Side-chain replacements in an antibody Fv modelled against a Helicobacter HP0268 domain

The target, from an HP0268 domain-containing protein of an unclassified Helicobacter: MDLKLAKMDLKQDCKISSLADILKIANEHKRGKIFYLDKDNSEKDLKKAISTFTSKGKTCFLREIKYGLDEKDYIYELHLL

The starting Fv: VH: QVQLVQSGAEVKKPGSSVKVSCKASGGSFSDLYISWVRQAPGQGLEWMGSILIAFGVTNYAQKFQGRVTITADESTSTAYMELSSLRSEDTAVYYCARKLYIFLDHWGQGTLVTVSS VL: DIQMTQSPSSVSASVGDRVTITCRASQGIDLQFNWYQQKPGKAPKLLIYAASNLGSGVPSRFSGSGSGTDFTLTISSLQPEDFATYYCQQNYDGPTFGQGTKVEIK

Backbone model:
Amino acid sequence: MDLKLAKMDLKQDCKISSLADILKIANEHKRGKIFYLDKDNSEKDLKKAISTFTSKGKTCFLREIKYGLDEKDYIYELHLL
Amino acid sequence: QVQLVQSGAEVKKPGSSVKVSCKASGGSFSDLYISWVRQAPGQGLEWMGSILIAFGVTNYAQKFQGRVTITADESTSTAYMELSSLRSEDTAVYYCARKLYIFLDHWGQGTLVTVSS
Amino acid sequence: DIQMTQSPSSVSASVGDRVTITCRASQGIDLQFNWYQQKPGKAPKLLIYAASNLGSGVPSRFSGSGSGTDFTLTISSLQPEDFATYYCQQNYDGPTFGQGTKVEIK
């Protein structure tokens, strides 16, 4: 399955990343890695992704963050330790 | 709007420890991600570590691993940074800042710690 | 650690000048790159996030560009309040800052 990454360039569509690619990057960072995910990832997909990462030995923390003036604009912050 | 207010300036002897406080207001304390950044006189900014308060998760810069401890007290809405085995080169202004997304958007006023023999 | 190298170390400029500051990362950091402004005796202030997005309340004379390893801050017409030190910062892995660029009045 794939996850949508949060837009860093607001003029472009969300980049897509597979769980395998996310895990590969996380394994390269011994202090842990933070992934910023778009709001259009479903709760079901996020739970399945976390279950997958946990089965691979990662400790996962997920939270919503709001940045900017609009309360409706948020992203997910996924910590893989 | 989040505000971060830090404890006052301190003078310390080499070999001792310092614990700087960072009191947060204007939002939910448990939702904060607090970073500590220091600046020696005339020098640049140096990240020391962070705490994700809701989960109690800390991350330390390798340079400070073993000497720095970052904690939070929910009952007082206060984060702390303790630096041990102080040396003269630890003389700096110590900032706490809220991390939002990929950046530090609100900073405390800074705390001068002077380490002198 | 990812090293962030700013250039130049200082700039001597006049009001109205176009000022350009560069920052290079020792490895790819995508767009996890920020600029901060710091005036003497004050905490740093966010200027630009994710390479090109203006922080809240930041005047449009500030702009940022770059991706990957090479990033640029431009002040299109320097104002008296822009004399400060500017720091780049990466957030890709264990955030680190550049050494700073001091912008001084000529």

The site centred on strands bearing Ile34, Tyr36, Phe61, Arg63, Ile65, Ile75, His79 and Leu81, bordered by loop residues including Met8, His29, Arg31 and Tyr67. Antibody residues are marked VH or VL, and unmarked residues belong to the target. Numbering is sequential along each chain and follows no antibody scheme. All structures and binding effects here were computed, and none was measured. Each mutant was built on and compared with the baseline, the best design up to that point.

1. VH Y33D + VH K99H. VH Tyr33 had rested against Ile34 and His79, and VH Lys99 had hydrogen-bonded to Tyr36. Predicted affinity was essentially unchanged, and the starting design remained the baseline. VH Asp33 formed a salt bridge with Arg63 but lay near the like-charged Glu77, while VH His99 only grazed Arg63. The bridge and added packing on Ile65 and Tyr67 may have offset the losses.

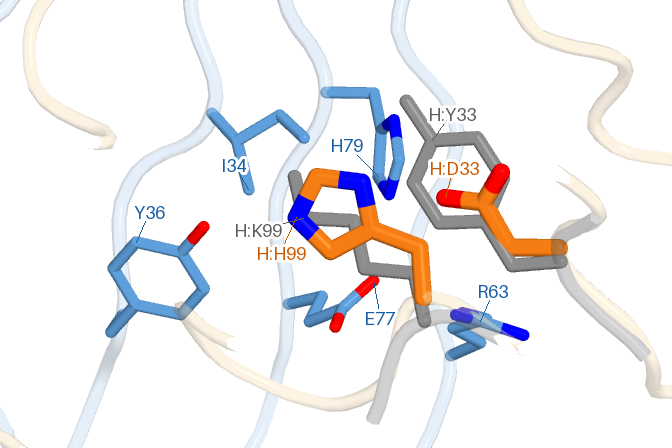
VH Y33D + VH K99H near Ile34, Tyr36, Arg63, Glu77 and His79, with old side chains gray, new ones orange and target residues blue. Dashes in these pictures mark polar contacts in a single prediction; a bond that most other predictions lack is treated as absent in the text.

2. VH G56D + VL Q32E. VH Gly56 had made no stable contact, and VL Gln32 had lain against Met8. The modelled interface improved, and this mutant became the baseline. VL Glu32 kept the Met8 contact and added a salt bridge to Lys33, while VH Asp56 stayed clear of the target. Charge pairing at little change in size was the likelier explanation, although neither replacement was tested alone.

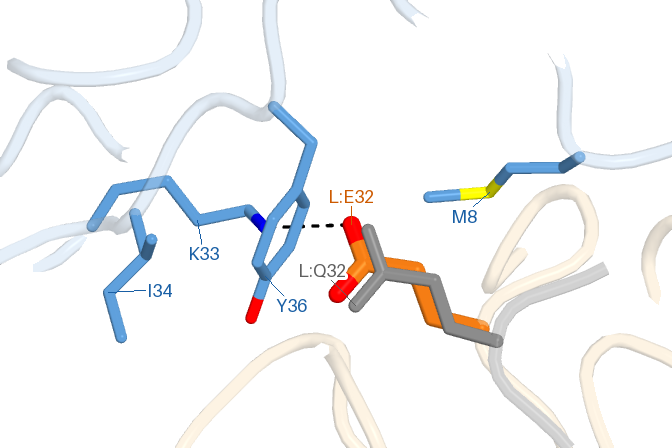
VL Q32E with Met8, Lys33, Ile34 and Tyr36.

3. VH D31G + VH I102R + VL D93P. VH Asp31 had bonded to Arg63 through its backbone, and VH Ile102 had touched Tyr36. VL Asp93 had hydrogen-bonded to His29 and paired with Arg31. The mutant was predicted to bind far worse. The pose shifted, with VH Arg102 against Met8 and Tyr36 and VL Pro93 against Lys33 and Ile34. VH Gly31 kept the backbone bond, but the VL salt bridges to Arg31 and Lys33 disappeared, plausibly weakening the hold on this basic edge.

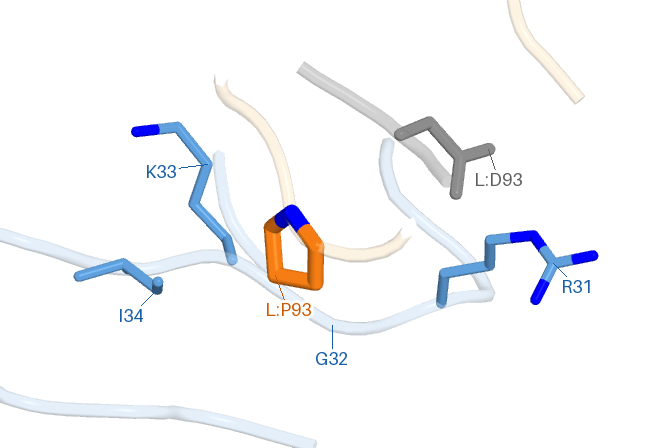
VL D93P with Arg31, Gly32, Lys33 and Ile34, the old binder laid onto the new pose.

4. VH F55L + VH Y101I. VH Phe55 had packed against Phe61. VH Tyr101 had sat among Met8, Tyr36, Ile65, Tyr67 and Ile75, with hydrogen bonds to the Lys7 backbone and, through its own backbone, to Tyr36. Predicted affinity decreased sharply. VH Leu55 still reached Phe61, but VH Ile101 retained only Tyr36 and Ile75. A short, branched side chain probably could not span this hydrophobic pocket.

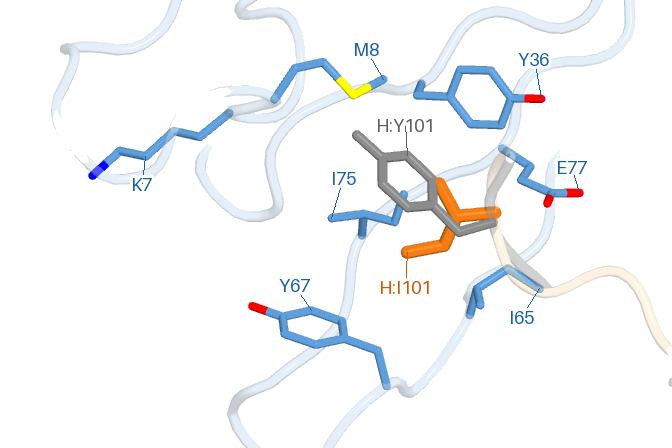
VH Y101I with Met8, Tyr36, Ile65, Tyr67 and Ile75.

5. VH Y33V + VH L52S + VL G94M. VH Tyr33 had contacted Ile34 and His79, VH Leu52 had covered Arg63 and His79, and VL Gly94 had brushed Arg31. The modelled interface deteriorated markedly. VH Val33 and VH Ser52 scarcely reached the target, though VH Phe55 picked up Arg63 and His79 and VL Met94 met Arg31. Shrinking neighbouring side chains without a compensating polar bond likely left the strands poorly covered.

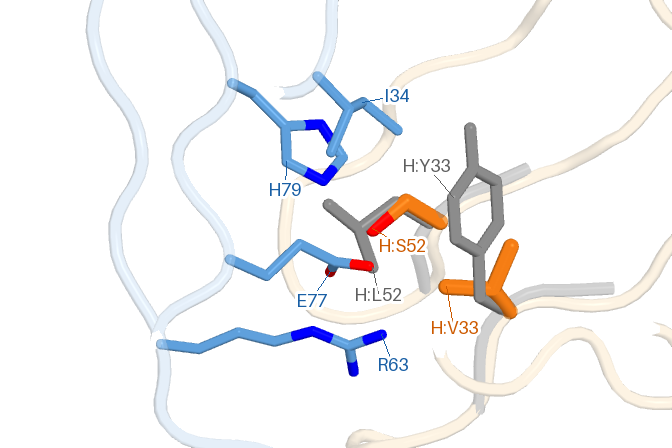
VH Y33V + VH L52S with Ile34, Arg63, Glu77 and His79.

6. VH D31G + VH V57S + VH I102Y. These positions had supplied the backbone bond to Arg63, packing on Phe61 and Leu81, and packing on Tyr36, respectively. By the model, the mutant was much less likely to bind. It could not be placed reliably, so its contacts offered no explanation. Serine would be a poor partner for Phe61 and Leu81, but its share of the loss was unknown.

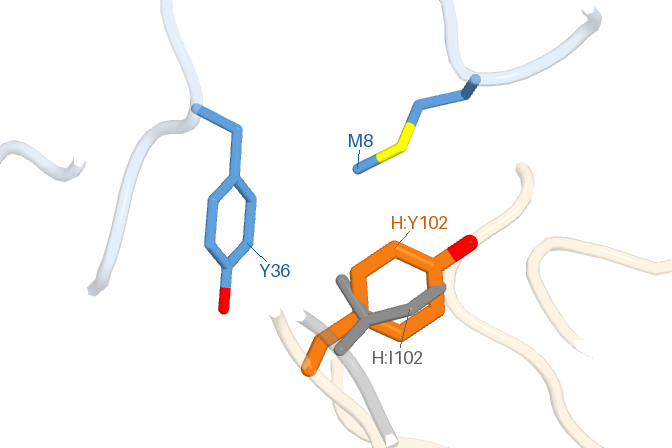
VH I102Y with Met8 and Tyr36.

7. VH K99E + VH L100Q. VH Lys99 had bonded to Tyr36, and VH Leu100 had leaned on Tyr67. Predicted affinity decreased. VH Glu99 made only marginal contact with Tyr36 and Arg63, while VH Gln100 exchanged Tyr67 for Ile65 and a hydrogen bond to the Lys66 backbone. Since mutant 1 had tolerated losing the lysine, the charge reversal or the lost Tyr67 packing seemed a likelier cause.

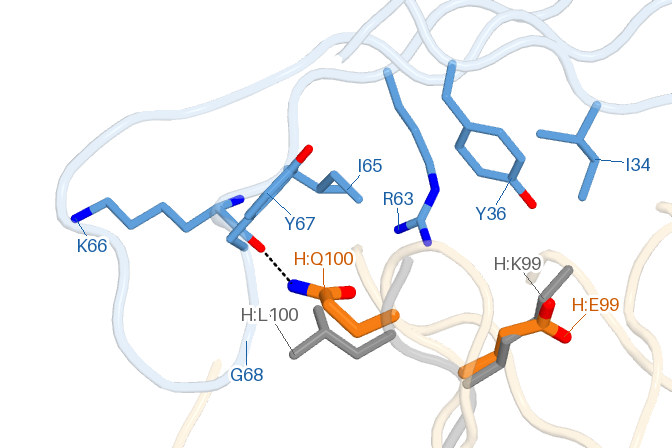
VH K99E + VH L100Q with Tyr36, Arg63, Ile65, Lys66 and Tyr67.

8. VH N59M + VH L100K. VH Asn59 had lain against Arg31, and VH Leu100 against Tyr67. The mutant was predicted to bind about as well as the baseline, which was retained. Both new side chains kept those partners. The VH Tyr60 backbone gained a bond to Arg31, while that of VH Tyr101 lost its bond to Tyr36. Lysine's long aliphatic stem apparently stood in for leucine.

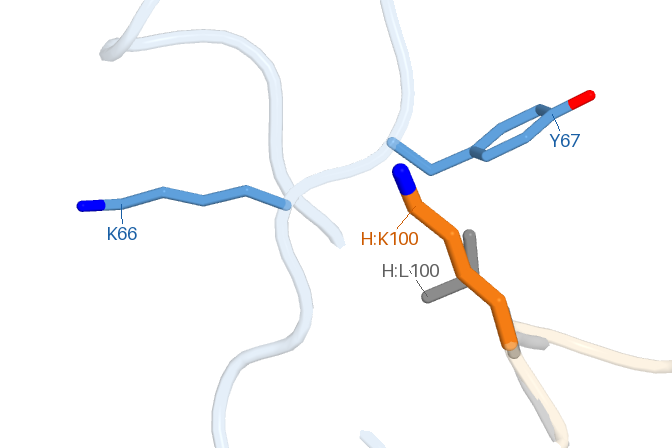
VH L100K with Lys66 and Tyr67.

9. VH Y101W + VL Y92H. VH Tyr101 had filled the pocket between Met8 and Ile75. VL Tyr92 had packed on His29 and Lys33, also bonding to Lys33 through its backbone. A large decrease in predicted affinity followed. VH Trp101 spread towards Ala6 and Lys7 but lost Ile65 and the hydrogen bonds. VL His92 made no lasting contact, and the VL Glu32 bridge to Lys33 broke. An oversized pocket ring, a loosened VL edge or both could have been responsible.

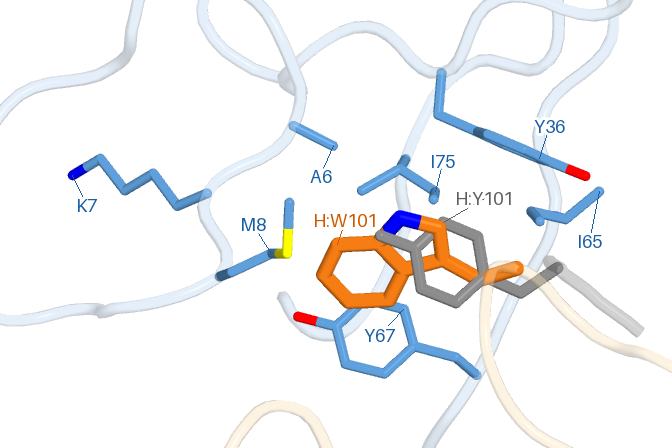
VH Y101W with Ala6, Lys7, Met8, Tyr36, Ile65, Tyr67 and Ile75.

10. VH F55Y + VH V57P + VH Y101R. VH Phe55 and VH Val57 had shared Phe61, the valine also touching Leu81, and VH Tyr101 had occupied the pocket. The modelled interface deteriorated severely. VH Tyr55 kept Phe61, but VH Pro57 hardly reached either partner. VH Arg101 preserved the tyrosine's hydrogen bonds yet lost Met8, Ile65 and Tyr67, suggesting that those bonds could not make up for lost nonpolar packing.

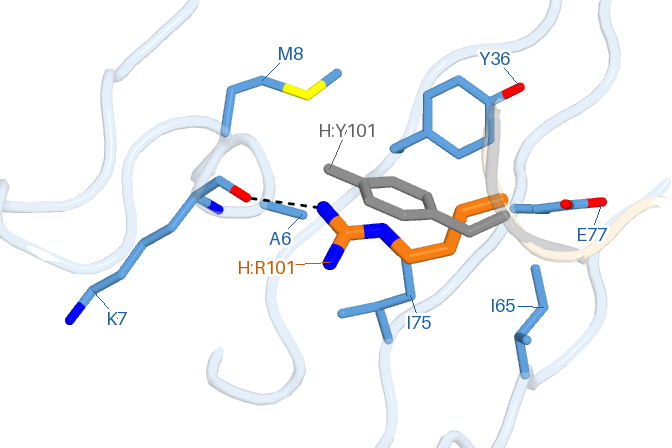
VH Y101R with Lys7, Met8, Tyr36, Ile65, Ile75 and Glu77.

11. VL L31E + VL Y92A + VL G94Y. VL Leu31 had touched Met8 and Asp9, VL Tyr92 had covered His29 and Lys33, and VL Gly94 had skimmed Arg31. This mutant was predicted to bind much worse. VL Glu31 kept Met8 and paired with Lys15, and VL Tyr94 met Arg31, but VL Ala92 retained only its backbone bond. The VL Asp93 bond to His29 and the VL Asp1 bridge to Arg31 also vanished, so disruption of this edge probably outweighed the gains.

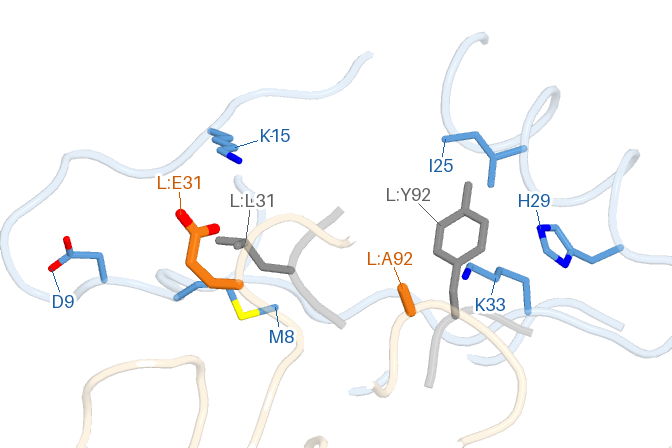
VL L31E + VL Y92A with Met8, Asp9, Lys15, His29 and Lys33.

12. VH D31T + VL Y49F + VL D93S. VH Asp31 had made the backbone bond to Arg63, VL Tyr49 had lightly touched Leu10 and Tyr67, and VL Asp93 had engaged His29 and Arg31. The model rated the mutant less likely to bind. VH Thr31 kept the bond and VL Phe49 packed on Tyr67, whereas VL Ser93 merely brushed His29. Loss of the carboxylate beside Arg31 was a plausible cause, as in mutant 3.

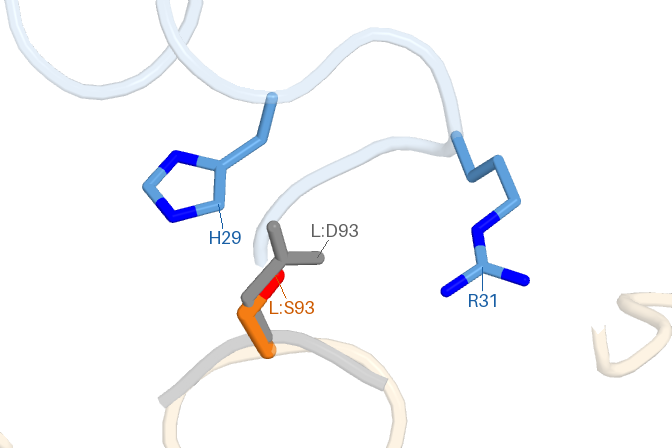
VL D93S with His29 and Arg31.

13. VH D31W + VH Y33T. VH Asp31 had bonded to Arg63, and VH Tyr33 had rested on Ile34 and His79. Predicted affinity decreased steeply. VH Trp31 kept the backbone bond and packed on Arg63, while VH Thr33 traded the ring's contacts for a hydrogen bond to Arg63. The contacts did not fully explain the loss, though this mutant, unlike mutant 1, had no acidic side chain at either position facing the arginine.

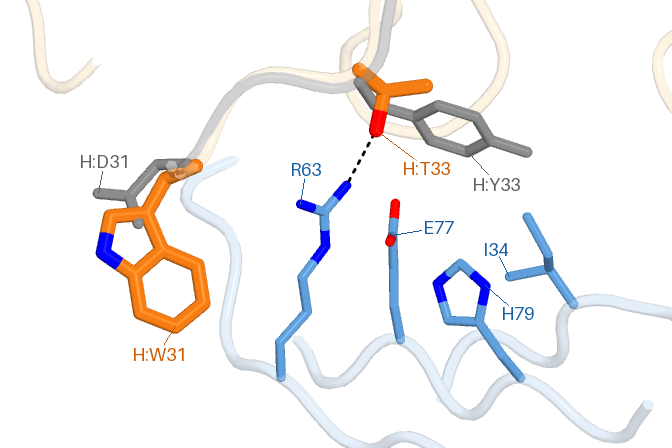
VH D31W + VH Y33T with Ile34, Arg63, Glu77 and His79.

14. VH Y33L + VL L31I + VL Y92H. The original residues had packed on Ile34 and His79, on Met8 and Asp9, and on His29 and Lys33, respectively. The mutant was far less likely to bind, by the model. No dependable pose emerged, leaving the cause unresolved, although VL Y92H had also accompanied a large loss in mutant 9.

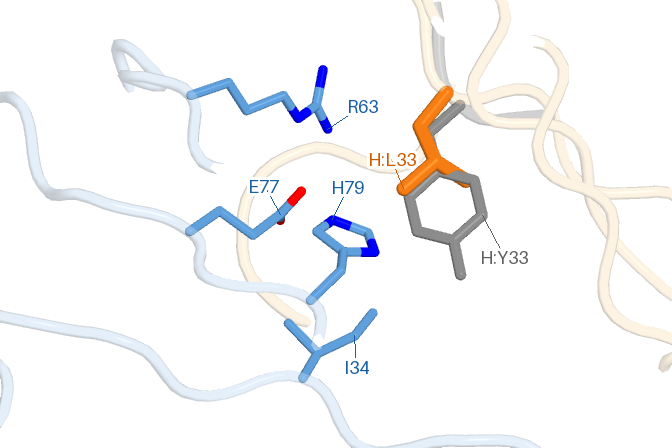
VH Y33L with Ile34, Arg63, Glu77 and His79.

15. VH F55T + VH Y101H + VH I102L. VH Phe55 had contacted Phe61, VH Tyr101 the pocket, and VH Ile102 Tyr36. The modelled interface deteriorated greatly. VH Thr55 still touched Phe61, and VH Leu102 switched to Met8. VH His101 held Tyr36, Ile65 and Ile75 but lost Lys7, Met8 and Tyr67. Its smaller, more polar ring probably underfilled the pocket.

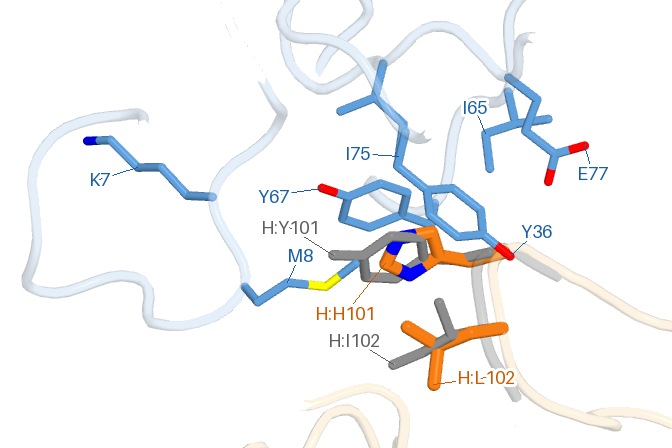
VH Y101H + VH I102L with Met8, Tyr36, Ile65, Tyr67 and Ile75.

16. VH Y33A + VH Y101E + VL L31V. VH Tyr33 had lain on Ile34 and His79, VH Tyr101 in the pocket, and VL Leu31 on Met8 and Asp9. The mutant was predicted to bind far worse, and its placement was too uncertain to assign contacts. A carboxylate in a hydrophobic pocket near Glu77 would be unfavourable, but the other replacements also removed packing surface.

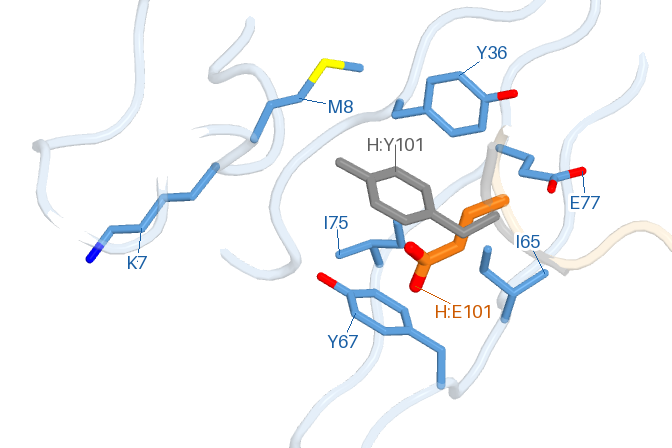
VH Y101E with Met8, Tyr36, Ile65, Tyr67, Ile75 and Glu77, the mutant laid onto the baseline's pose.

17. VH V57I + VH T58I + VH Y101F. VH Val57 had touched Phe61 and Leu81, VH Thr58 had made no stable contact, and VH Tyr101 had packed and hydrogen-bonded in the pocket. Predicted affinity increased, and the mutant became the baseline. VH Ile57 additionally reached His79, while VH Ile58 stayed off the target. VH Phe101 kept all the tyrosine's packing partners without its hydrogen bonds. Preserved ring shape and extended nonpolar coverage likely helped, though individual contributions were not separated.

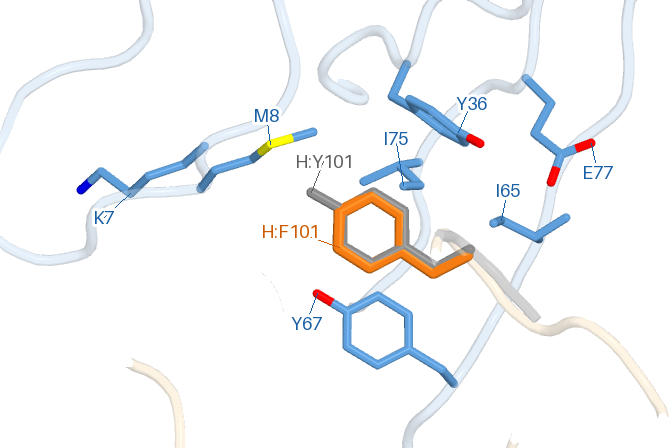
VH Y101F with Lys7, Met8, Tyr36, Ile65, Tyr67 and Ile75.

Mutant 17 was the best design overall, with a confidently modelled interface and higher predicted affinity than the start. It carried VH G56D + VH V57I + VH T58I + VH Y101F + VL Q32E.

Its sequence: VH: QVQLVQSGAEVKKPGSSVKVSCKASGGSFSDLYISWVRQAPGQGLEWMGSILIAFDIINYAQKFQGRVTITADESTSTAYMELSSLRSEDTAVYYCARKLFIFLDHWGQGTLVTVSS VL: DIQMTQSPSSVSASVGDRVTITCRASQGIDLEFNWYQQKPGKAPKLLIYAASNLGSGVPSRFSGSGSGTDFTLTISSLQPEDFATYYCQQNYDGPTFGQGTKVEIK

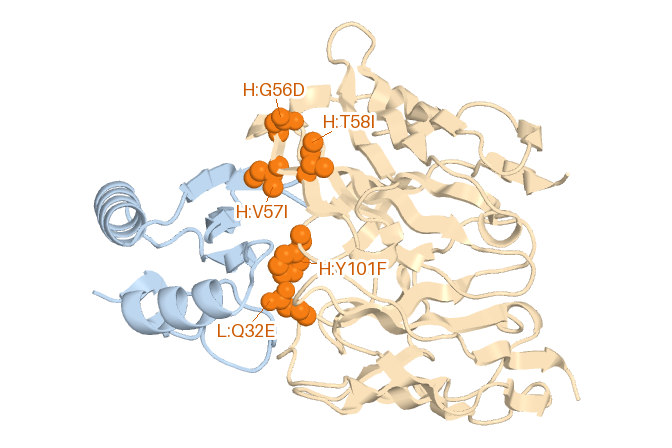
The final complex, with the target pale blue, the binder pale orange and side chains differing from the start as orange spheres.

Taken together, the predictions favoured a six-membered aromatic ring, phenylalanine or tyrosine, at VH 101, in the pocket of Met8, Tyr36, Ile65, Tyr67 and Ile75. They favoured nonpolar bulk at VH 52, 55 and 57 over Phe61, Arg63, His79 and Leu81, and a side chain at VH 100 that packed on Tyr67. Along the basic edge, they favoured carboxylates at VL 32 and VL 93, facing Lys33 and Arg31, with VL Tyr92 covering His29 and Lys33.

The predictions argued against smaller, larger or charged residues in the pocket, serine or proline at VH 57, and loss of VL Tyr92 or VL Asp93. Every mutant lacking VH Asp31 also fared worse, and VH Tyr33 was replaced without predicted cost only in the mutant where an aspartate there paired with Arg63. Because replacements always came in combination, these preferences remained inferences.